# A helical minibinder against a Bifidobacterium DUF3846 protein

The target was a DUF3846 domain-containing protein from Bifidobacterium, or possibly one domain of it.

Target sequence: MKAYVYDATTQQAHVEEFEPEGALRMLQTAVGGCVECCTPDMLRVRNIDMWVNEECLLLDDAPFAFTVLVNNHPVPVFGNAVFTRVDEQGDTVGLTDGDLAVLEHMLA

Starting binder, 78 residues: NRRAERLAERARRDFDRIMRKLRRPENRARSEEYFDQVMAIIEELANTTDPEAADELAFKAKQAISAMMNYYWKTKNQ

A model of the two together, with the target as the first chain:
């Protein structure tokens, strides 16, 4: 399965492969701690989640990543962000090639 | 269990916001099903002491909340 990892330090993104049973560990490793779901409005209709470090929203020393709309409010994201697909059961699944194209365009 | 309490408060806030906006009975009923699933996961988390199991349940609760919000977002545009 594929995730899209945005590295806030380098301002670069890459595809990360993961097994379904290892999804939480992949997310925790990529963000450097406990995970929180902070999905931008534009991605909700596409079933794409955005995961961030739960504590980075409280810390001023995390590198700035980008700004997105969440519930129609601008939200600055700090630290790494990881994007995954969610199915109708709420399970994390892999991004499609179409999803990756949208994310690359959104974050370019 | 403080973690379960915070997630329950968040889930209820999100659900209450959804139910103020949705009008069609079928959409409201479906959102209630999502919310019931969310709360079942949070109840299990509240009874879990193993740290790794608690992390997995918290992750599943956040996934389920996201699925509930995604359903709302799709149906409000119809």
């Amino acid at each position: 399965m594929k995730a899209y990892v945005y590295d806030a330090t380098t301002q670069q993104a890459h595809v990360e492969e993961f097994e379904p049973e290892g999804a939480l560990r992949m997310l925790q490793t990529a963000v450097g701690g406990c995970v929180e779901c902070c999905t931008p409005d534009m991605l909700r209709v596409r079933n794409i989640d955005m995961w961030v470090n739960e504590e980075c929203l409280l810390l001023d020393d995390a590198p700035f990543a980008f700004t997105v709309l969440v519930n129609n409010h601008p939200v600055p994201v700090f630290g790494n962000a990881v994007f995954t697909r969610v199915d109708e059961q709420g399970d994390t699944v892999g991004l499609t090639d179409g999803d990756l194209a949208v994310l690359e365009h959104m974050l370019a | 269990n403080r973690r379960a309490e915070r997630l329950a408060e968040r889930a209820r806030r999100d659900f209450d916001r959804i139910m103020r906006k949705l009008r069609r009975p079928e959409n409201r009923a479906r959102s209630e099903e999502y919310f019931d699933q969310v709360m079942a996961i949070i109840e299990e988390l509240a009874n879990t002491t193993d740290p790794e199991a608690a992390d997995e349940l918290a992750f599943k609760a956040k996934q389920a909340i996201s699925a509930m919000m995604n359903y709302y977002w799709k149906t409000k545009n119809q």

The site on the target combined a nonpolar patch, formed by helical L24 and L27 and strand residue W51, with polar neighbors including E36, R44, N47, D49, E54 and T92. The binder met it mainly through helix 3, with F59 on the patch and R10 reaching from helix 1 to the target's E36.

All structures and binding effects described here were predicted by a model, not measured in experiments. Each step was compared with the baseline, the best design up to that point.

## 1. R17Q/Y34E/K62R

R17Q/Y34E/K62R gave a much poorer predicted binder, and the starting design remained the baseline. In helix 3, K62 had hydrogen-bonded to the target's V35 backbone and formed a salt bridge with its E54. Arginine kept the charge but made neither interaction, resting instead against target residues C37 and W51. Its broader tip may have fitted badly, although the other replacements also removed faint contacts.

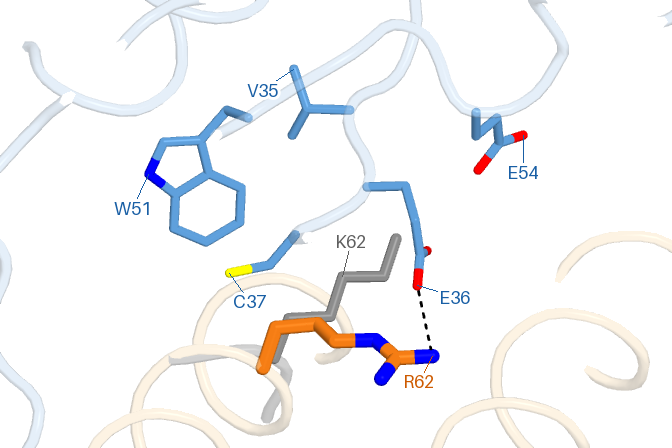
K62R beside target residues V35, E36, C37, W51 and E54, with the old side chain gray, the new one orange and the target's residues blue. These views use one predicted model apiece and draw its polar contacts as dashes; the discussion ignores those that don't recur across predictions.

## 2. S31V

S31V left the modelled interface essentially unchanged and was not kept. Neither serine nor valine at this helix 2 position made lasting contact with the target.

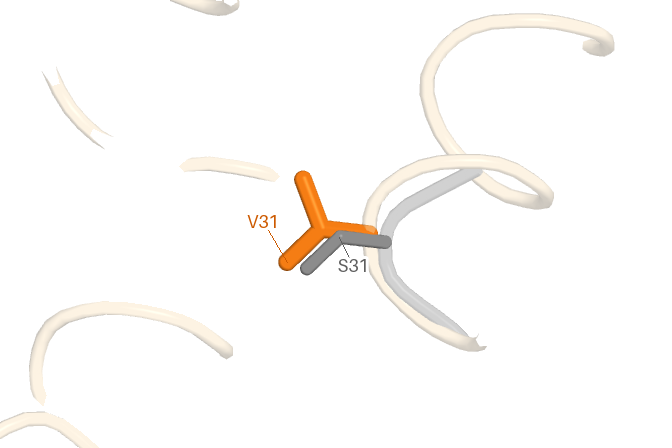
S31V, with no target residue near enough to be drawn.

## 3. E56R/A64L/W73Y

With E56R/A64L/W73Y, all in helix 3, the modelled interface improved, and this design became the baseline. R56 still lay against the target's L24, despite the like charge of nearby R25. L64 grazed target residues Q89 and G90, which alanine had not reached, while Y73 retained contact with R44 but not D41.

Elsewhere, the binder's R30 and Y34 gained hydrogen bonds to the target's E88 backbone, and R10 gained one to its C37 backbone. The binder may have settled more closely overall, but no single replacement could be credited.

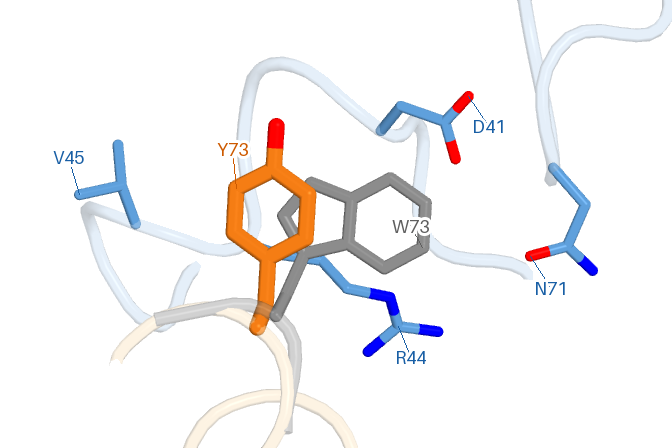
W73Y with target residues D41, R44, V45 and N71.

## 4. E52D/K60L/Y73F

By the model, E52D/K60L/Y73F was far less likely to bind, and it was discarded. The binder's K60 had formed a salt bridge with target D91 and a hydrogen bond to the Q89 backbone. Leucine could make neither, a plausible source of the decline. F73 still touched the target's R44 and added V45, while position 52 stayed out of contact.

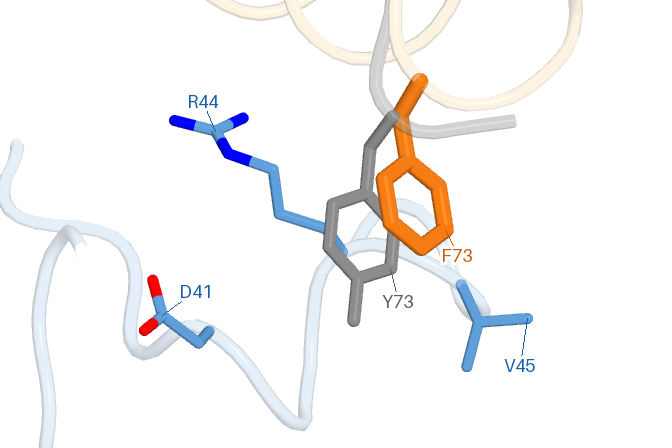
Y73F with target residues D41, R44 and V45.

## 5. N70G

N70G alone made the modelled interface deteriorate sharply and was dropped. The helix 3 asparagine had hydrogen-bonded to the target's R44, whereas glycine only brushed R44 and N47. The binder's D55 also lost its hydrogen bond to target Q28. Both the missing side chain and glycine's tendency to loosen helices may have contributed.

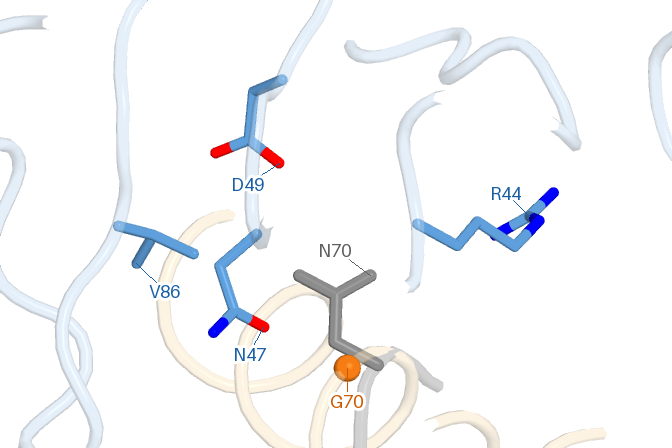
N70G with target residues R44, N47, D49 and V86.

## 6. R17D/E52D/N70T

R17D/E52D/N70T was a poorer predicted binder, so the baseline stood. T70 preserved the hydrogen bond to the target's R44 and lay against it. D17 lost arginine's slight touch on target N71, D52 made no contact, and the bond from D55 to target Q28 disappeared again. These contacts did not identify the responsible replacement.

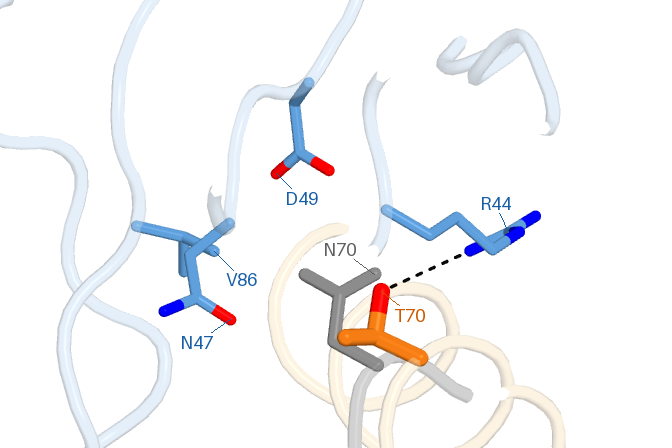
N70T with target residues R44, N47, D49 and V86.

## 7. M69K

M69K made little difference to predicted binding and was not adopted. Lysine lay along the target's R44 as methionine had, probably using its hydrocarbon stem, and the like charges were tolerated. The hydrogen bond from the binder's R10 to target C37 vanished without evident cost.

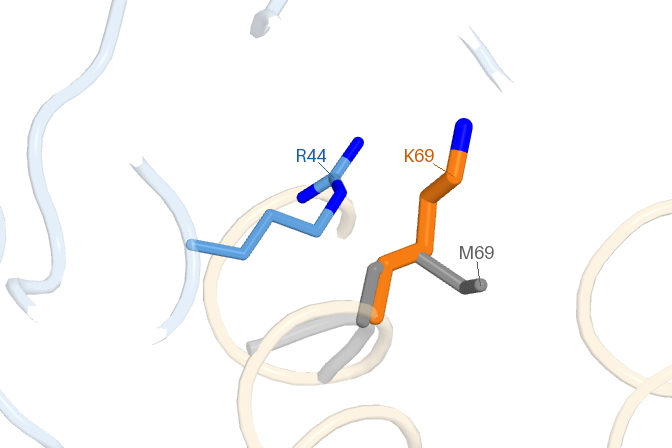
M69K beside the target's R44.

## 8. Y34S

The modelled interface deteriorated with Y34S, and tyrosine was retained. From helix 2, Y34 had reached the backbone of the target's E88 with a hydrogen bond. Serine scarcely touched that residue, and the binder's R30 lost its own bond there. A hydroxyl apparently needed a long side chain to deliver it to this loop.

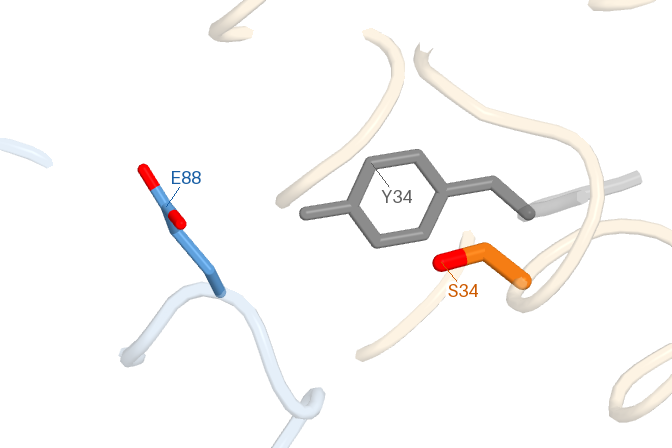
Y34S beside the target's E88.

## 9. R6Y/R10M/F59Y

R6Y/R10M/F59Y produced a far poorer predicted binder and was set aside. M10 gave up arginine's salt bridge to target E36 and its bond to the C37 backbone, and the binder's K62 lost its salt bridge to E54. Y59 stayed on the nonpolar patch and added a hydrogen bond to target T92, while position 6 made no contact. Weaker charge pairing was a plausible explanation.

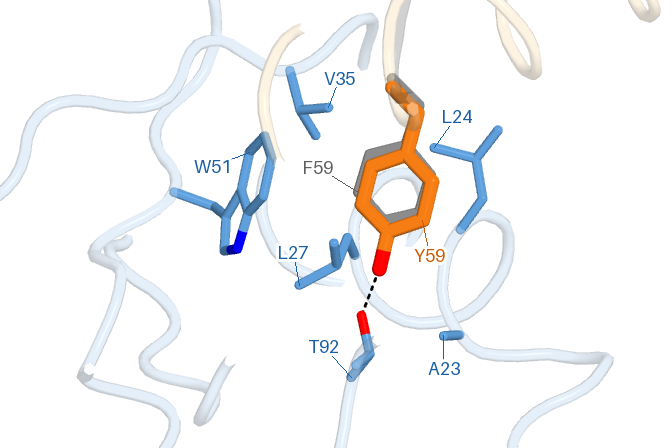
F59Y with target residues A23, L24, L27, V35, W51 and T92.

## 10. E52P

Predicted binding held about level with E52P, and the baseline stayed. Neither residue had a stable target contact. Proline often disrupts helices, but its position early in helix 3 may have made it tolerable.

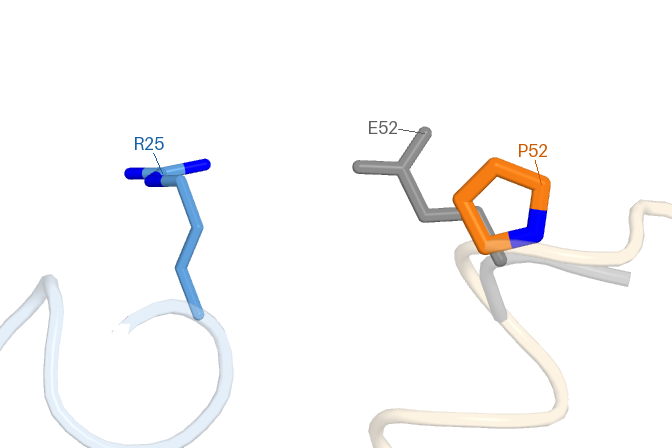
E52P near the target's R25.

## 11. E52R/Q63H/N70G

E52R/Q63H/N70G was much less likely to bind, by the model, and was not kept. H63 preserved glutamine's hydrogen bond to target T92 and added contact with V86, but lost a bond to the G90 backbone. R52 made no contact, and G70 again forfeited the bond to target R44. Since N70G had been very costly alone, the result said little about histidine.

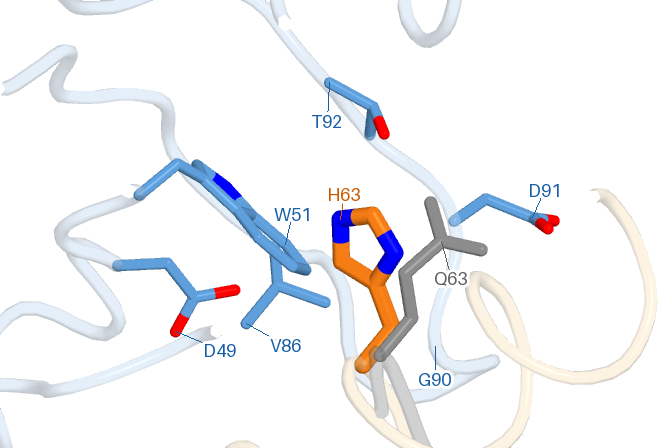
Q63H with target residues D49, W51, V86, G90, D91 and T92.

## 12. R17Q/K60L/Y73L

R17Q/K60L/Y73L caused a large deterioration of the modelled interface and was discarded. L73 still lay against the target's R44, and Q17 lost only a marginal contact. As in step 4, L60 abandoned target residues Q89 and D91. The repetition suggested that lysine mattered, though K60L was never tested alone.

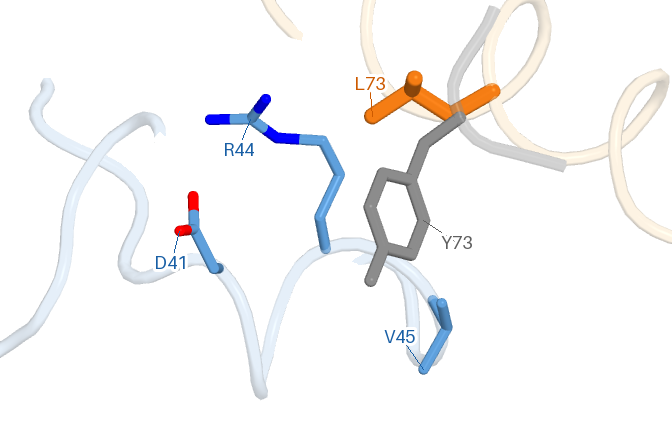
Y73L with target residues D41, R44 and V45.

## 13. F59Y

F59Y by itself was a comparable predicted binder, and phenylalanine stayed. The ring still covered target residues L24, L27 and W51. The new hydrogen bond to T92 brought no net gain, perhaps because the hydroxyl had to shed water to form it. This pointed to the helix 1 replacements as the likelier cause of the decline in step 9.

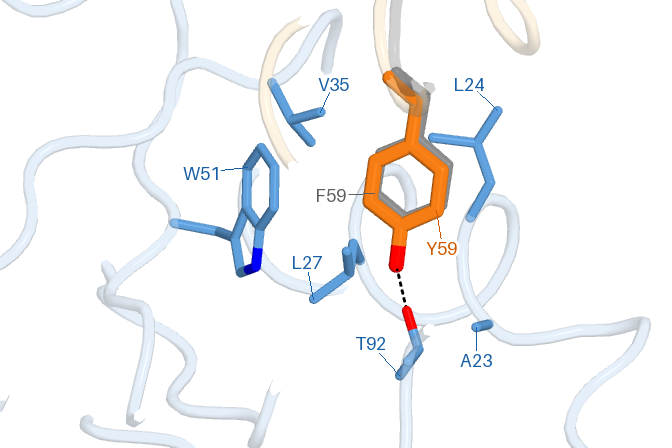
F59Y with target residues A23, L24, L27, V35, W51 and T92.

## 14. S66G/Y73I/K74E

By the model, S66G/Y73I/K74E was far less likely to bind, and it was dropped. No reliable arrangement of the complex emerged, so new contacts could not be read. Previously, S66 had hydrogen-bonded to target D49, Y73 had rested on R44, and K74 had touched V45 and bonded to N47. Disturbing them together may have unseated this end of helix 3.

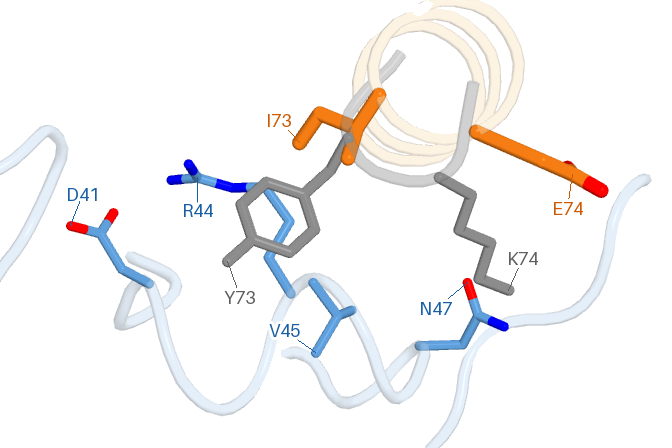
Y73I/K74E with target residues D41, R44, V45 and N47.

## 15. Q63N

Q63N yielded a better predicted binder and became the baseline. The shorter amide kept the hydrogen bond to target T92 and contact with W51 and G90, trading a bond to the G90 backbone for packing against V86. Nearby, the binder's F59 reached target A23, and K60 engaged G90. Removing a methylene group may have let helix 3 sit more snugly.

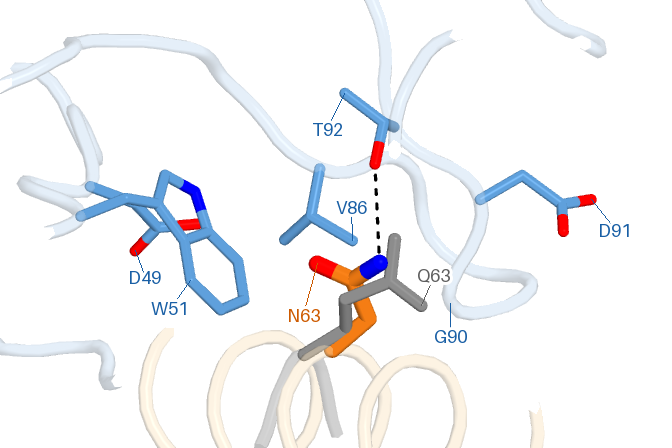
Q63N with target residues D49, W51, V86, G90, D91 and T92.

## 16. R3Y/F59I/Y73F

R3Y/F59I/Y73F was a much poorer predicted binder, with no dependable placement on the target, and the baseline stood. R3 had only skimmed target residues C34 and E54, and phenylalanine at 73 had preserved the R44 contact in step 4. Suspicion therefore fell on F59I, since a small branched side chain might not span the target's A23, L24, L27 and W51 as the ring had.

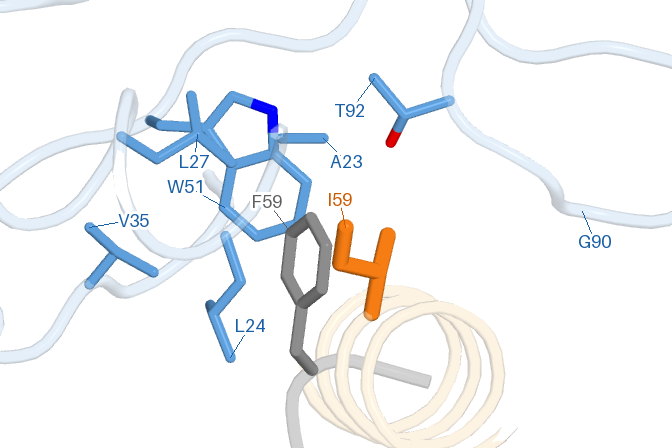
F59I with target residues A23, L24, L27, V35, W51, G90 and T92.

## 17. R56N/F59V/K60S

The modelled interface deteriorated severely with R56N/F59V/K60S, which was not kept. The binder's position was too uncertain to assign contacts. Each replacement shortened a contacting side chain: R56 on target L24, F59 on the nonpolar patch, and K60 on the Q89 to D91 segment. Lost packing and charge pairing probably acted together.

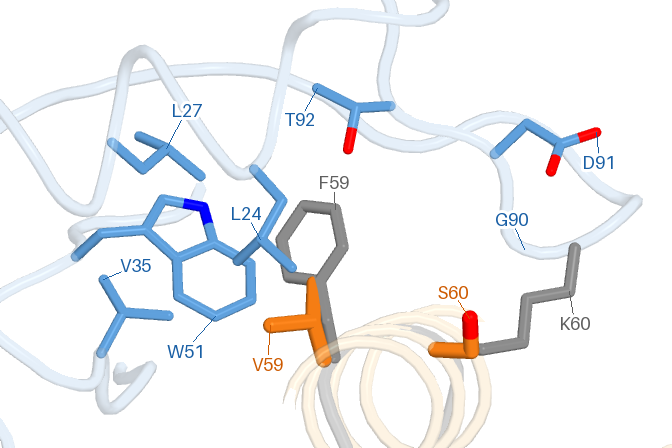
F59V/K60S, superimposed on the earlier design's pose, with target residues L24, L27, V35, W51, G90, D91 and T92.

## 18. R3G/R56D/N63L

R3G/R56D/N63L was far less likely to bind, by the model, and was set aside with its placement unresolved. Leucine could not reproduce N63's hydrogen bond to target T92, and aspartate offered less reach toward L24 than arginine or the original glutamate. R3G removed a side chain with only faint contacts. The individual effects could not be separated.

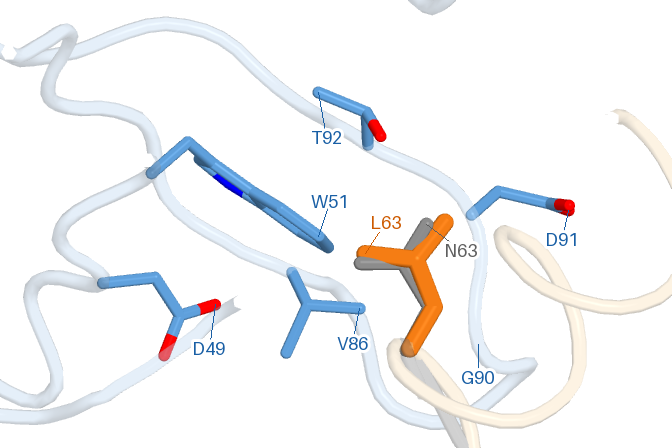
N63L, superimposed on the earlier design's pose, with target residues D49, W51, V86, G90, D91 and T92.

## The final design and the target's preferences

The best design came from step 15 and carried E56R/Q63N/A64L/W73Y. It was a far better predicted binder than the start, and its interface was modelled with confidence.

Final sequence: NRRAERLAERARRDFDRIMRKLRRPENRARSEEYFDQVMAIIEELANTTDPEAADRLAFKAKNLISAMMNYYYKTKNQ

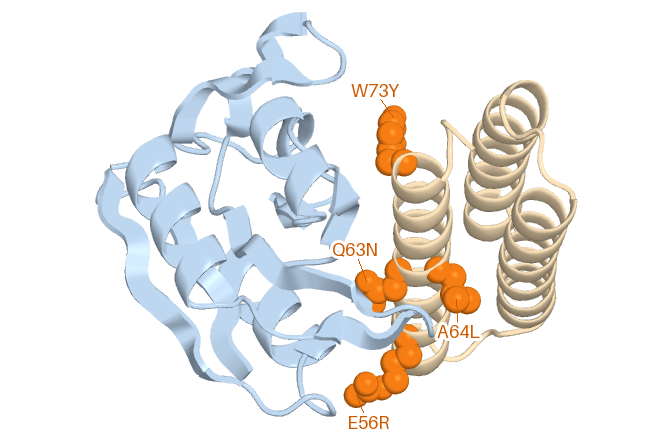
The final complex, with the target pale blue, the binder pale orange and side chains that differ from the start as orange spheres.

The predictions favored a helix 3 anchored by an aromatic ring at binder position 59, phenylalanine or tyrosine, over the target's L24, L27 and W51. At 63 they preferred a compact amide, asparagine over glutamine, bonded to target T92. R56, L64 and Y73 were favored as a set, resting on target residues L24, G90 and R44 respectively.

Around this core, the best modelled interface used long cationic side chains against the target's acids: R10 with E36, K60 with D91, and K62 with E36 and E54. Their individual importance remained an inference from combined replacements. Hydrogen bonds ran from binder Y34 to the target's E88 backbone, from D55 to Q28 and from S66 to D49. Asparagine remained the choice at 70, although it finally lay against target N47 rather than bonding to R44.

The replacements tried alone at binder positions 31, 52 and 69 made little predicted difference. The predictions argued most directly against glycine at 70 and serine at 34 and, less conclusively, against losing the ring at 59, the charge at 10 or 60, or the polar group at 63.